# Mutations in a nanobody directed at an archaeal HicB family antitoxin

The target is an archaeal antitoxin of the HicB family, from a type II toxin-antitoxin system.

Target sequence: MSDGDPTERSSTDPDLPAGWTVWNDEPEGRRILAYRPDVFDGDEFPPACMPTLYVAAGAPNRPASEAEYGTTRVWRVEFFLEPEVELVPARTYDTREEAVAGARELAAEFARGELDYRGAYQVPREEYFDELDELTGE

Starting nanobody, numbered sequentially like the target: EVKLVESGGGLVQPGGSLRLSCAASGSIASMMLVGWYRQTPGKQRDLVADIFRRIFTNYGDSVKGRFTISRDNTKNTVYLQMNSLKPEDTAVYYCYGADFRFRDYWGQGTQVTVSS

This is the structural model for those sequences.
């Protein structure tokens, strides 16, 4: 069962940058950060456009492969603007703690406006980019 | 509002296969997490598999390598392919979803029985 109450699952993370919230945090397991779910709520912008950082063990979206899970435990951080649009190449880490820290770094870079979300797209999404410009920075 | 309805449960011999389906009566695209839990009498529900944002799959340790979760957004359906079934896989299987506001949705459950 996923935790349905993020305010009850773990201690407050005072290092989370403005606009980021913990959507899901499984002890010793995956951790999911969501950017401004109050904006990407289906009114003007759908939840599918909500920038998301995903921390988990193993390779994404593969059948369970023993080569990666049976010999070493690799942790990865993935940053998506939309389900099929990665903002940066996936990063890998040796431990969960390092991956969580890496996700926090990416969250901070994004919140400061330092990541090039226009470059992640083949076609313009100008209303979306304008909203991201307004939400990020400083 | 989303309603989840499971199908495909039944009786199967050890080593056999079943495919569970979970049909959603609302837009499954608004679900940030969809998946399957299972429960035996007197025990808590255990995660079997889930998918976050259509691409990130996660499996319980006891089913890795044997079960595969997938979703078909055009049919608003989530599937669980269960291979190499064992008696300990006997349980009620529940379709599960969570939306971006952390609201949980559960199906009514479908019985899977693995017995000779």
């Amino acid at each position: 069962m996923s935790d349905g109450d993020p305010t009850e699952r773990s201690s407050t993370d005072p290092d989370l940058p403005a606009g980021w919230t913990v959507w899901n945090d499984e002890p010793e397991g995956r951790r999911i950060l969501a950017y401004r779910p109050d904006v990407f709520d289906g009114d003007e912008f759908p939840p599918a456009c909500m920038p998301t950082l995903y921390v988990a063990a193993g390779a994404p979206n593969r059948p369970a492969s023993e080569a990666e899970y049976g010999t070493t435990r690799v942790w990865r951080v993935e940053f998506f603007l939309e389900p099929e649009v990665e903002l940066v190449p996936a990063r890998t880490y040796d431990t969960r703690e390092e991956a969580v820290a890496g996700a926090r770094e990416l969250a901070a870079e994004f919140a400061r406006g330092e990541l090039d979300y226009r470059g992640a797209y083949q076609v313009p999404r100008e209303e979306y980019f304008d909203e991201l410009d307004e939400l990020t920075g400083e | 509002e989303v309603k989840l309805v499971e199908s495909g449960g039944g009786l199967v011999q050890p080593g056999g296969s079943l495919r569970l389906s979970c049909a959603a009566s609302g837009s499954i695209a608004s679900m940030m997490l969809v998946g399957w839990y299972r429960q035996t009498p007197g025990k808590q529900r255990d995660l079997v598999a889930d998918i976050f944002r259509r691409i990130f799959t996660n499996y319980g340790d006891s089913v890795k390598g044997r079960f595969t979760i997938s979703r078909d957004n055009t049919k608003n359906t989530v599937y669980l392919q269960m291979n190499s079934l064992k008696p300990e896989d006997t349980a009620v299987y529940y379709c599960y979803g969570a939306d971006f506001r952390f609201r949980d949705y559960w199906g009514q459950g479908t019985q899977v029985t693995v017995s000779s």

All structures and effects on binding described here are computed rather than measured.

## Arg53Val and Phe102Trp

The Arg53Val, Phe102Trp mutant is predicted to bind less avidly than the starting design. In CDR2, Arg53 hydrogen-bonds to target Thr52 and the backbone of Ala48 and Met50, whereas valine offers only a nonpolar contact with target Pro83. In CDR3, Trp102 keeps the phenylalanine's contact with target Trp23, hydrogen-bonds to its backbone and reaches Pro6 and Thr7. The binder also repositions. Either mutation could account for the loss, and neither is kept.

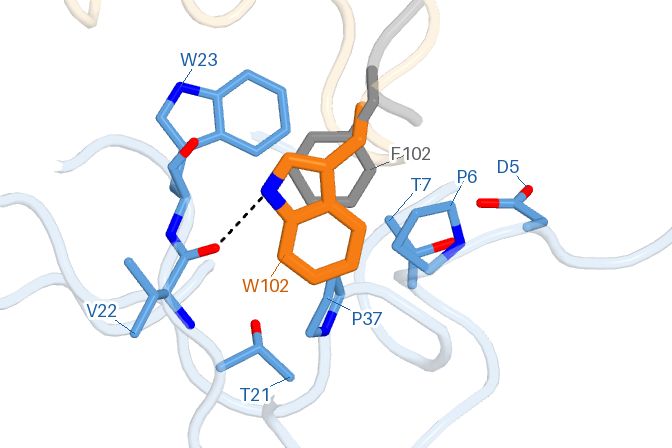
Phe102Trp is shown near target Pro6, Thr7 and Trp23, with the old side chain gray, the new one orange and target residues blue. Here and below, any dashes link polar atoms that lie close in one sampled model; the text follows the consensus of the predictions, so the two can differ.

## Ala98Phe

Ala98Phe renders the binder less sticky in the prediction. The methyl group of Ala98, in CDR3, rests against target Trp23. With phenylalanine there, the complex cannot be placed reliably, so crowding by the ring is only an inference. Alanine stays.

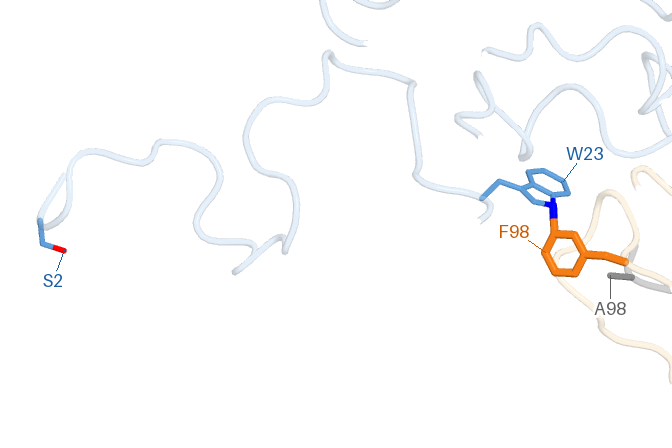
Ala98Phe is shown with target Ser2 and Trp23.

## Ala98Leu

Grafting Ala98Leu onto the starting design greatly loosens its predicted grip. Again no dependable binding arrangement emerges. Since an aliphatic side chain fares poorly too, the difficulty beside target Trp23 is probably bulk rather than aromaticity. Leucine is rejected.

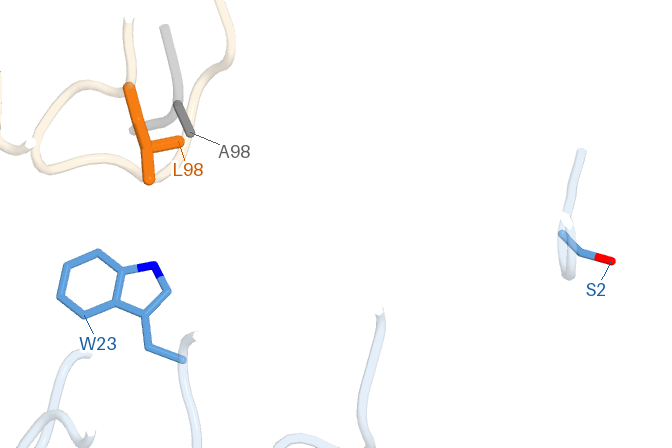
Ala98Leu is shown with target Ser2 and Trp23.

## Phe102Ser

In the Phe102Ser mutant, the binder's modelled hold is stronger. Phenylalanine contacts only target Trp23, while serine also hydrogen-bonds to that residue's backbone and meets Arg9 and Ser10. The binder settles into a new position, in which its Asp99 gains a backbone hydrogen bond to target Trp23, although its Asp50 approaches the like-charged target Glu26. Removing the ring may let CDR3 lie closer along the target strand. This mutant becomes the best design so far.

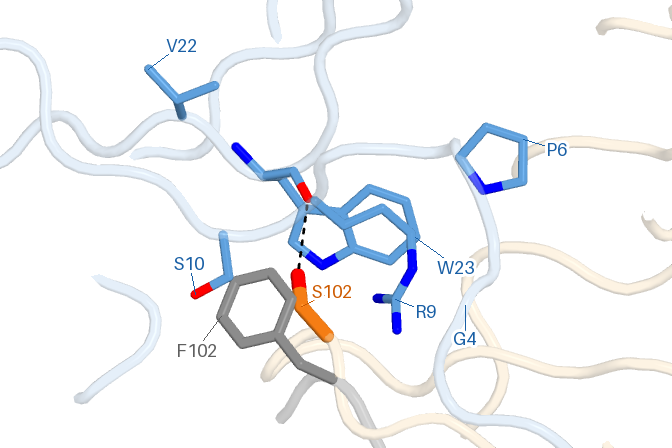
Phe102Ser is shown with target Arg9, Ser10 and Trp23.

## Phe52Met

The Phe52Met mutant is expected to bind far less avidly than the best design so far. Phe52, in CDR2, lies against target Trp23, Ile32, Thr52 and Tyr54. Methionine retains Ile32 and Tyr54 but exchanges the others for Asn24 and Arg30, and the binder moves. A flexible chain seems a poor substitute for a flat ring on this largely hydrophobic patch, and Phe52 is retained.

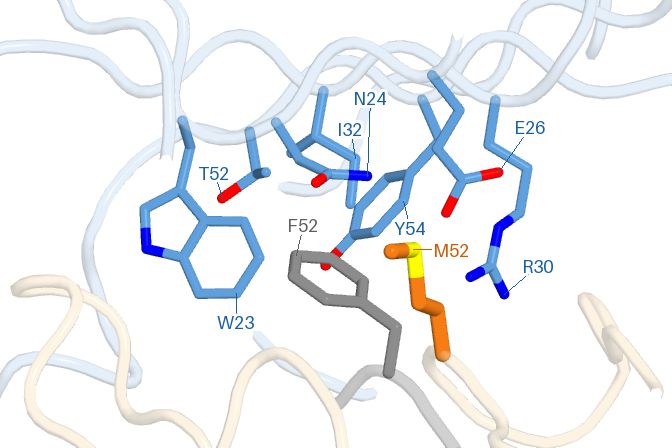
Phe52Met is shown among target Trp23, Asn24, Arg30, Ile32, Thr52 and Tyr54.

## Tyr59Arg

Tyr59Arg makes the binder neither more nor less sticky in the model. The CDR2 tyrosine touches target Pro63, while arginine finds no lasting partner. The proline contact therefore appears to contribute little, and the mutation is not adopted.

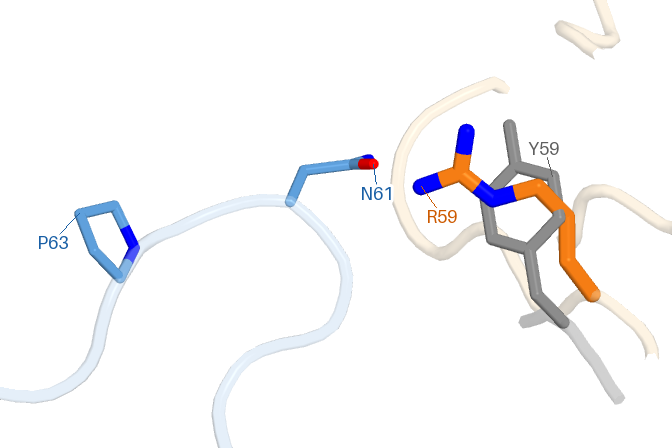
Tyr59Arg is shown near target Asn61 and Pro63.

## Ser102Met

Introducing Ser102Met into the best design so far loosens its predicted grip. Methionine still touches target Trp23 and makes a backbone hydrogen bond to Arg9, but the bond to the Trp23 backbone disappears and the binder shifts. Together with the Phe102Ser result, this suggests that a small polar residue suits the site better than a large hydrophobic one. Serine remains.

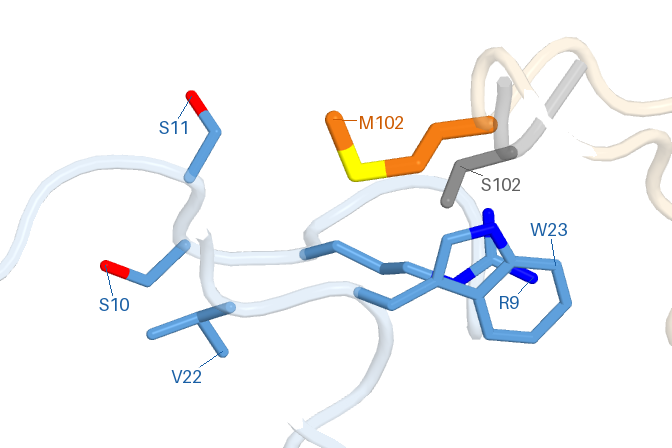
Ser102Met is shown with target Arg9, Ser10 and Trp23.

## Phe56Tyr and Ala98Val

With Phe56Tyr and Ala98Val together, the computed hold is weaker. In CDR2, Tyr56 preserves the ring's contacts with target Tyr54, Glu78 and Phe80 and adds a hydrogen bond to Glu78, but loses Pro60. Val98 still meets target Trp23. The other substitutions for Ala98 cast suspicion on the larger valine, although this mutant cannot separate the two effects. Both mutations are dropped.

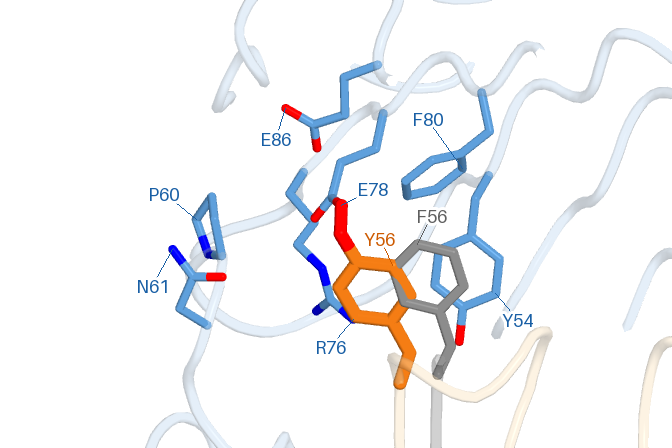
Phe56Tyr is shown with target Tyr54, Pro60, Glu78 and Phe80.

## Phe100Trp

The Phe100Trp mutant is predicted to bind more avidly than the best design so far. This CDR3 residue keeps its backbone hydrogen bond to target Trp23 and its contacts with Asp41 and Pro47, and the larger indole now extends to Pro37. Proline rings sit well against aromatic faces, so fuller coverage of this target loop plausibly explains the gain. Trp100 is carried forward with Ser102.

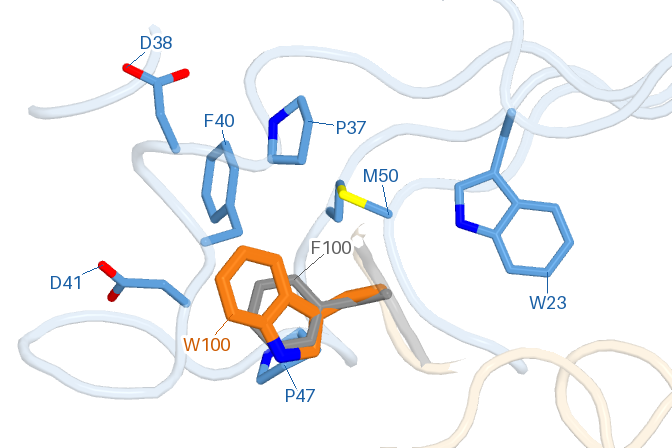
Phe100Trp is shown with target Trp23, Pro37, Asp41 and Pro47.

## Phe52Leu

Phe52Leu leaves the binder far less sticky in the prediction. Like methionine, leucine keeps target Ile32 and Tyr54 but loses Trp23 and Thr52. The binder is displaced, and the hydrogen bonds from its Asp99 and Ser102 to target Trp23 vanish, despite a new salt bridge between binder Arg54 and target Glu84. Hydrophobicity alone seems insufficient here, and the aromatic ring, which may also hold CDR3 in register, stays.

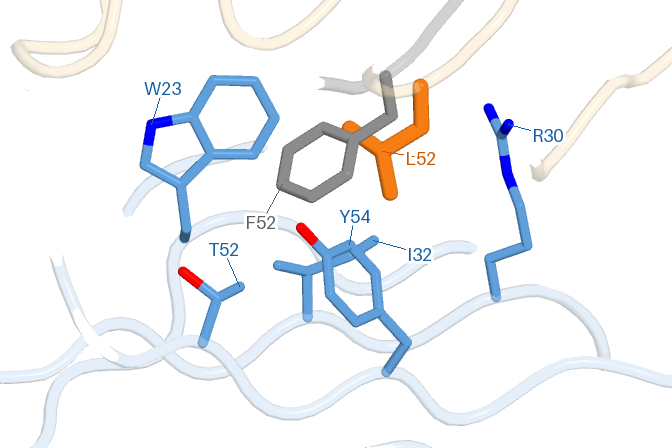
Phe52Leu is shown among target Trp23, Ile32, Thr52 and Tyr54.

## Arg53Ser

Adding Arg53Ser to the best design so far leaves its predicted grip essentially unchanged. Serine gives up the arginine's hydrogen bonds to target Ala48, Met50 and Thr52 and merely grazes Pro83. New contacts, from binder Met32 to target Pro47 and from binder Arg103 to target Pro6 and Thr7, may compensate. Alternatively, the lost bonds may be worth little more than the bonds to water they replace. Arg53 is kept, though it appears dispensable.

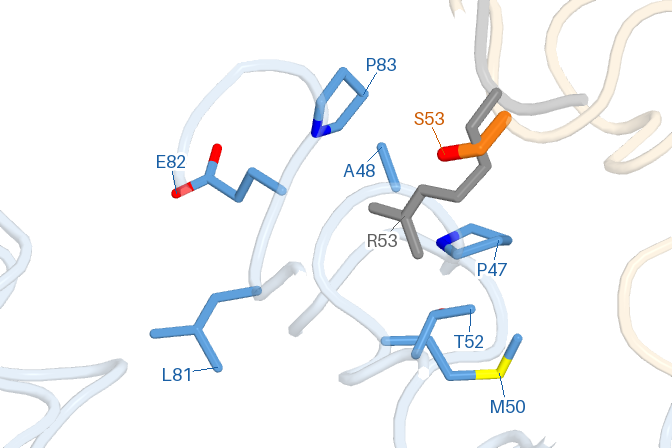
Arg53Ser is shown near target Ala48, Met50, Thr52 and Pro83.

## Ala98Phe with Trp100 and Ser102

When Ala98Phe is placed in the best design so far, the modelled hold is much weaker. The alanine's contact with target Trp23 again gives way to a complex too uncertain to interpret. The mutations at binder positions 100 and 102 do not appear to have made room for a ring, and alanine is preserved.

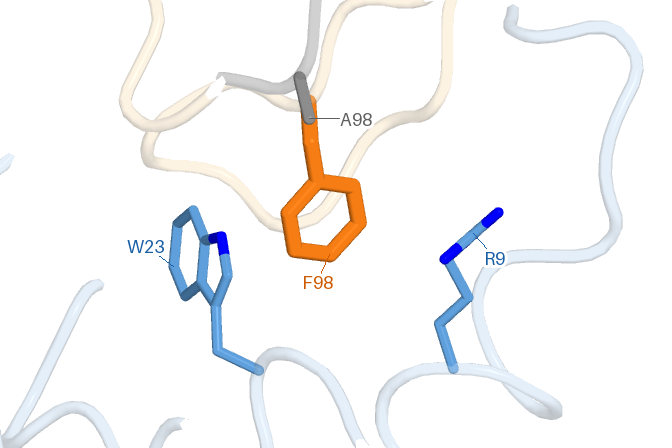
Ala98Phe is shown with target Arg9 and Trp23.

## Arg101Pro and Arg103Met

The Arg101Pro, Arg103Met mutant is expected to bind less avidly than the best design so far. Arg101 lightly brushes target Trp23, Pro37 and Asp38, and proline only skims Arg9. Neither residue at binder position 103 engages the target consistently. The larger change is next door in CDR3: as the binder shifts, its Asp99 and Trp100 lose their backbone hydrogen bonds to target Trp23. Proline, which restricts the backbone and lacks an amide hydrogen, may distort the loop, but its effect is not isolated. Both arginines remain.

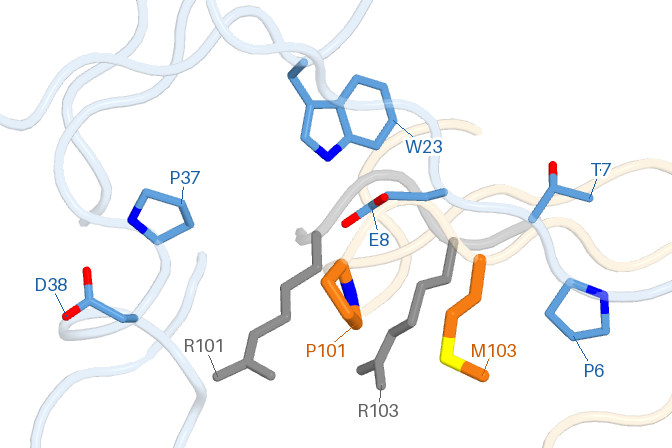
Arg101Pro and Arg103Met are shown near target Pro6, Thr7, Trp23, Pro37 and Asp38.

## Tyr96Met

Tyr96Met leaves the binder about as sticky as before in the model. At the base of CDR3, tyrosine hydrogen-bonds to target Arg9, whereas methionine makes no persistent contact. That bond may be of little value, or may be offset by gains such as a backbone hydrogen bond from binder Thr57 to target Asn61. The mutation is not carried forward.

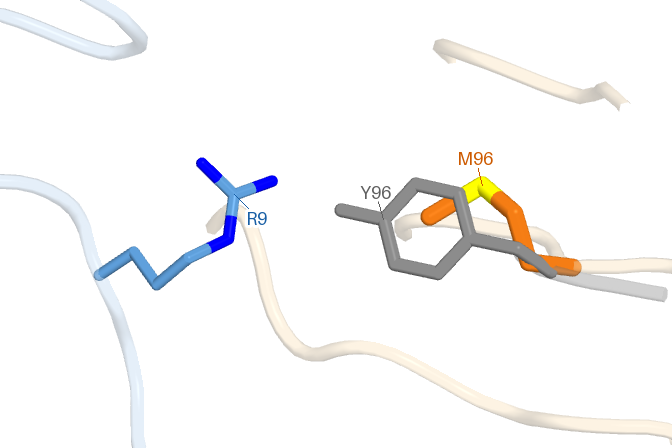
Tyr96Met is shown with target Arg9.

## Ile55Arg

Grafting Ile55Arg onto the best design so far improves its predicted grip. The CDR2 isoleucine lies against target Phe80 and Pro83. Arginine preserves those contacts while adding salt bridges to Glu78 and Glu86 and a hydrogen bond to the Pro83 backbone. Its aliphatic stem and charged tip seem well matched to a hydrophobic patch bordered by acids. Arg55 joins Trp100 and Ser102.

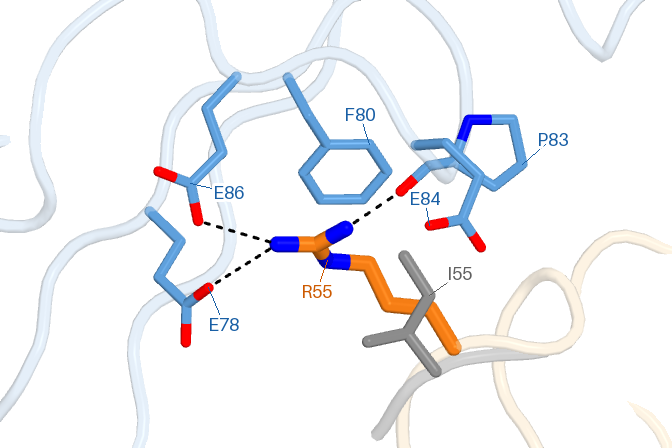
Ile55Arg is shown with target Glu78, Phe80, Pro83 and Glu86.

## Met32Phe and Leu33Met

In the Met32Phe, Leu33Met mutant, the computed hold is stronger. Both positions lie in CDR1. Phe32 keeps the methionine's contacts with target Trp23 and Met50 and adds Pro47, while Met33 meets target Trp23 just as leucine does. Broader hydrophobic coverage is a reasonable explanation, but neither mutation can be credited alone. Both are kept.

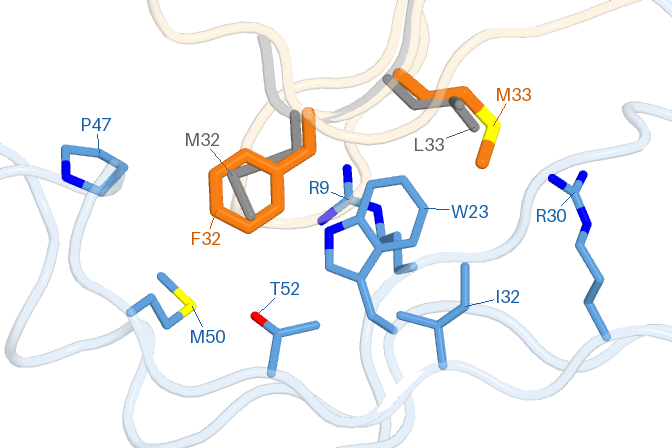
Met32Phe and Leu33Met are shown with target Trp23, Pro47 and Met50.

## The design with Met32Phe, Leu33Met, Ile55Arg, Phe100Trp and Phe102Ser

This combination is the best overall. It is predicted to bind far better than the starting nanobody, and its interface is modelled with confidence.

Final sequence: EVKLVESGGGLVQPGGSLRLSCAASGSIASMFMVGWYRQTPGKQRDLVADIFRRRFTNYGDSVKGRFTISRDNTKNTVYLQMNSLKPEDTAVYYCYGADWRSRDYWGQGTQVTVSS

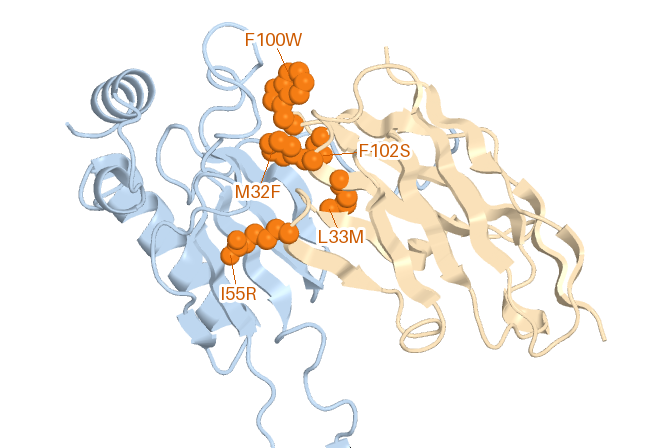
The final complex is shown with the target pale blue, the binder pale orange and the mutated side chains as orange spheres.

The predictions favor a binder organized around target Trp23. Binder Phe32, Met33, Phe52 and Ala98 gather against this residue, while Asp99, Trp100 and Ser102 hydrogen-bond to it. The preferred side chains are an aromatic ring at binder position 52, spanning target Trp23, Ile32, Thr52 and Tyr54, alanine at position 98, and a small polar residue at 102.

Around this center, the predictions favor tryptophan at binder position 100, covering target Pro37 and Pro47, and arginine at 55, reaching across target Phe80 to Glu78 and Glu86. Phe32 and Met33 are supported as a pair. Binder Phe56 against target Tyr54 and Phe80, and the salt bridge from binder Asp50 to target Arg30, persist from the start, though neither is tested alone. Binder positions 53, 59 and 96 each tolerate a substitution without predicted gain. The changes to avoid are aliphatic replacements for Phe52, added bulk at 98 or 102, and probably anything that pulls the CDR3 backbone away from target Trp23.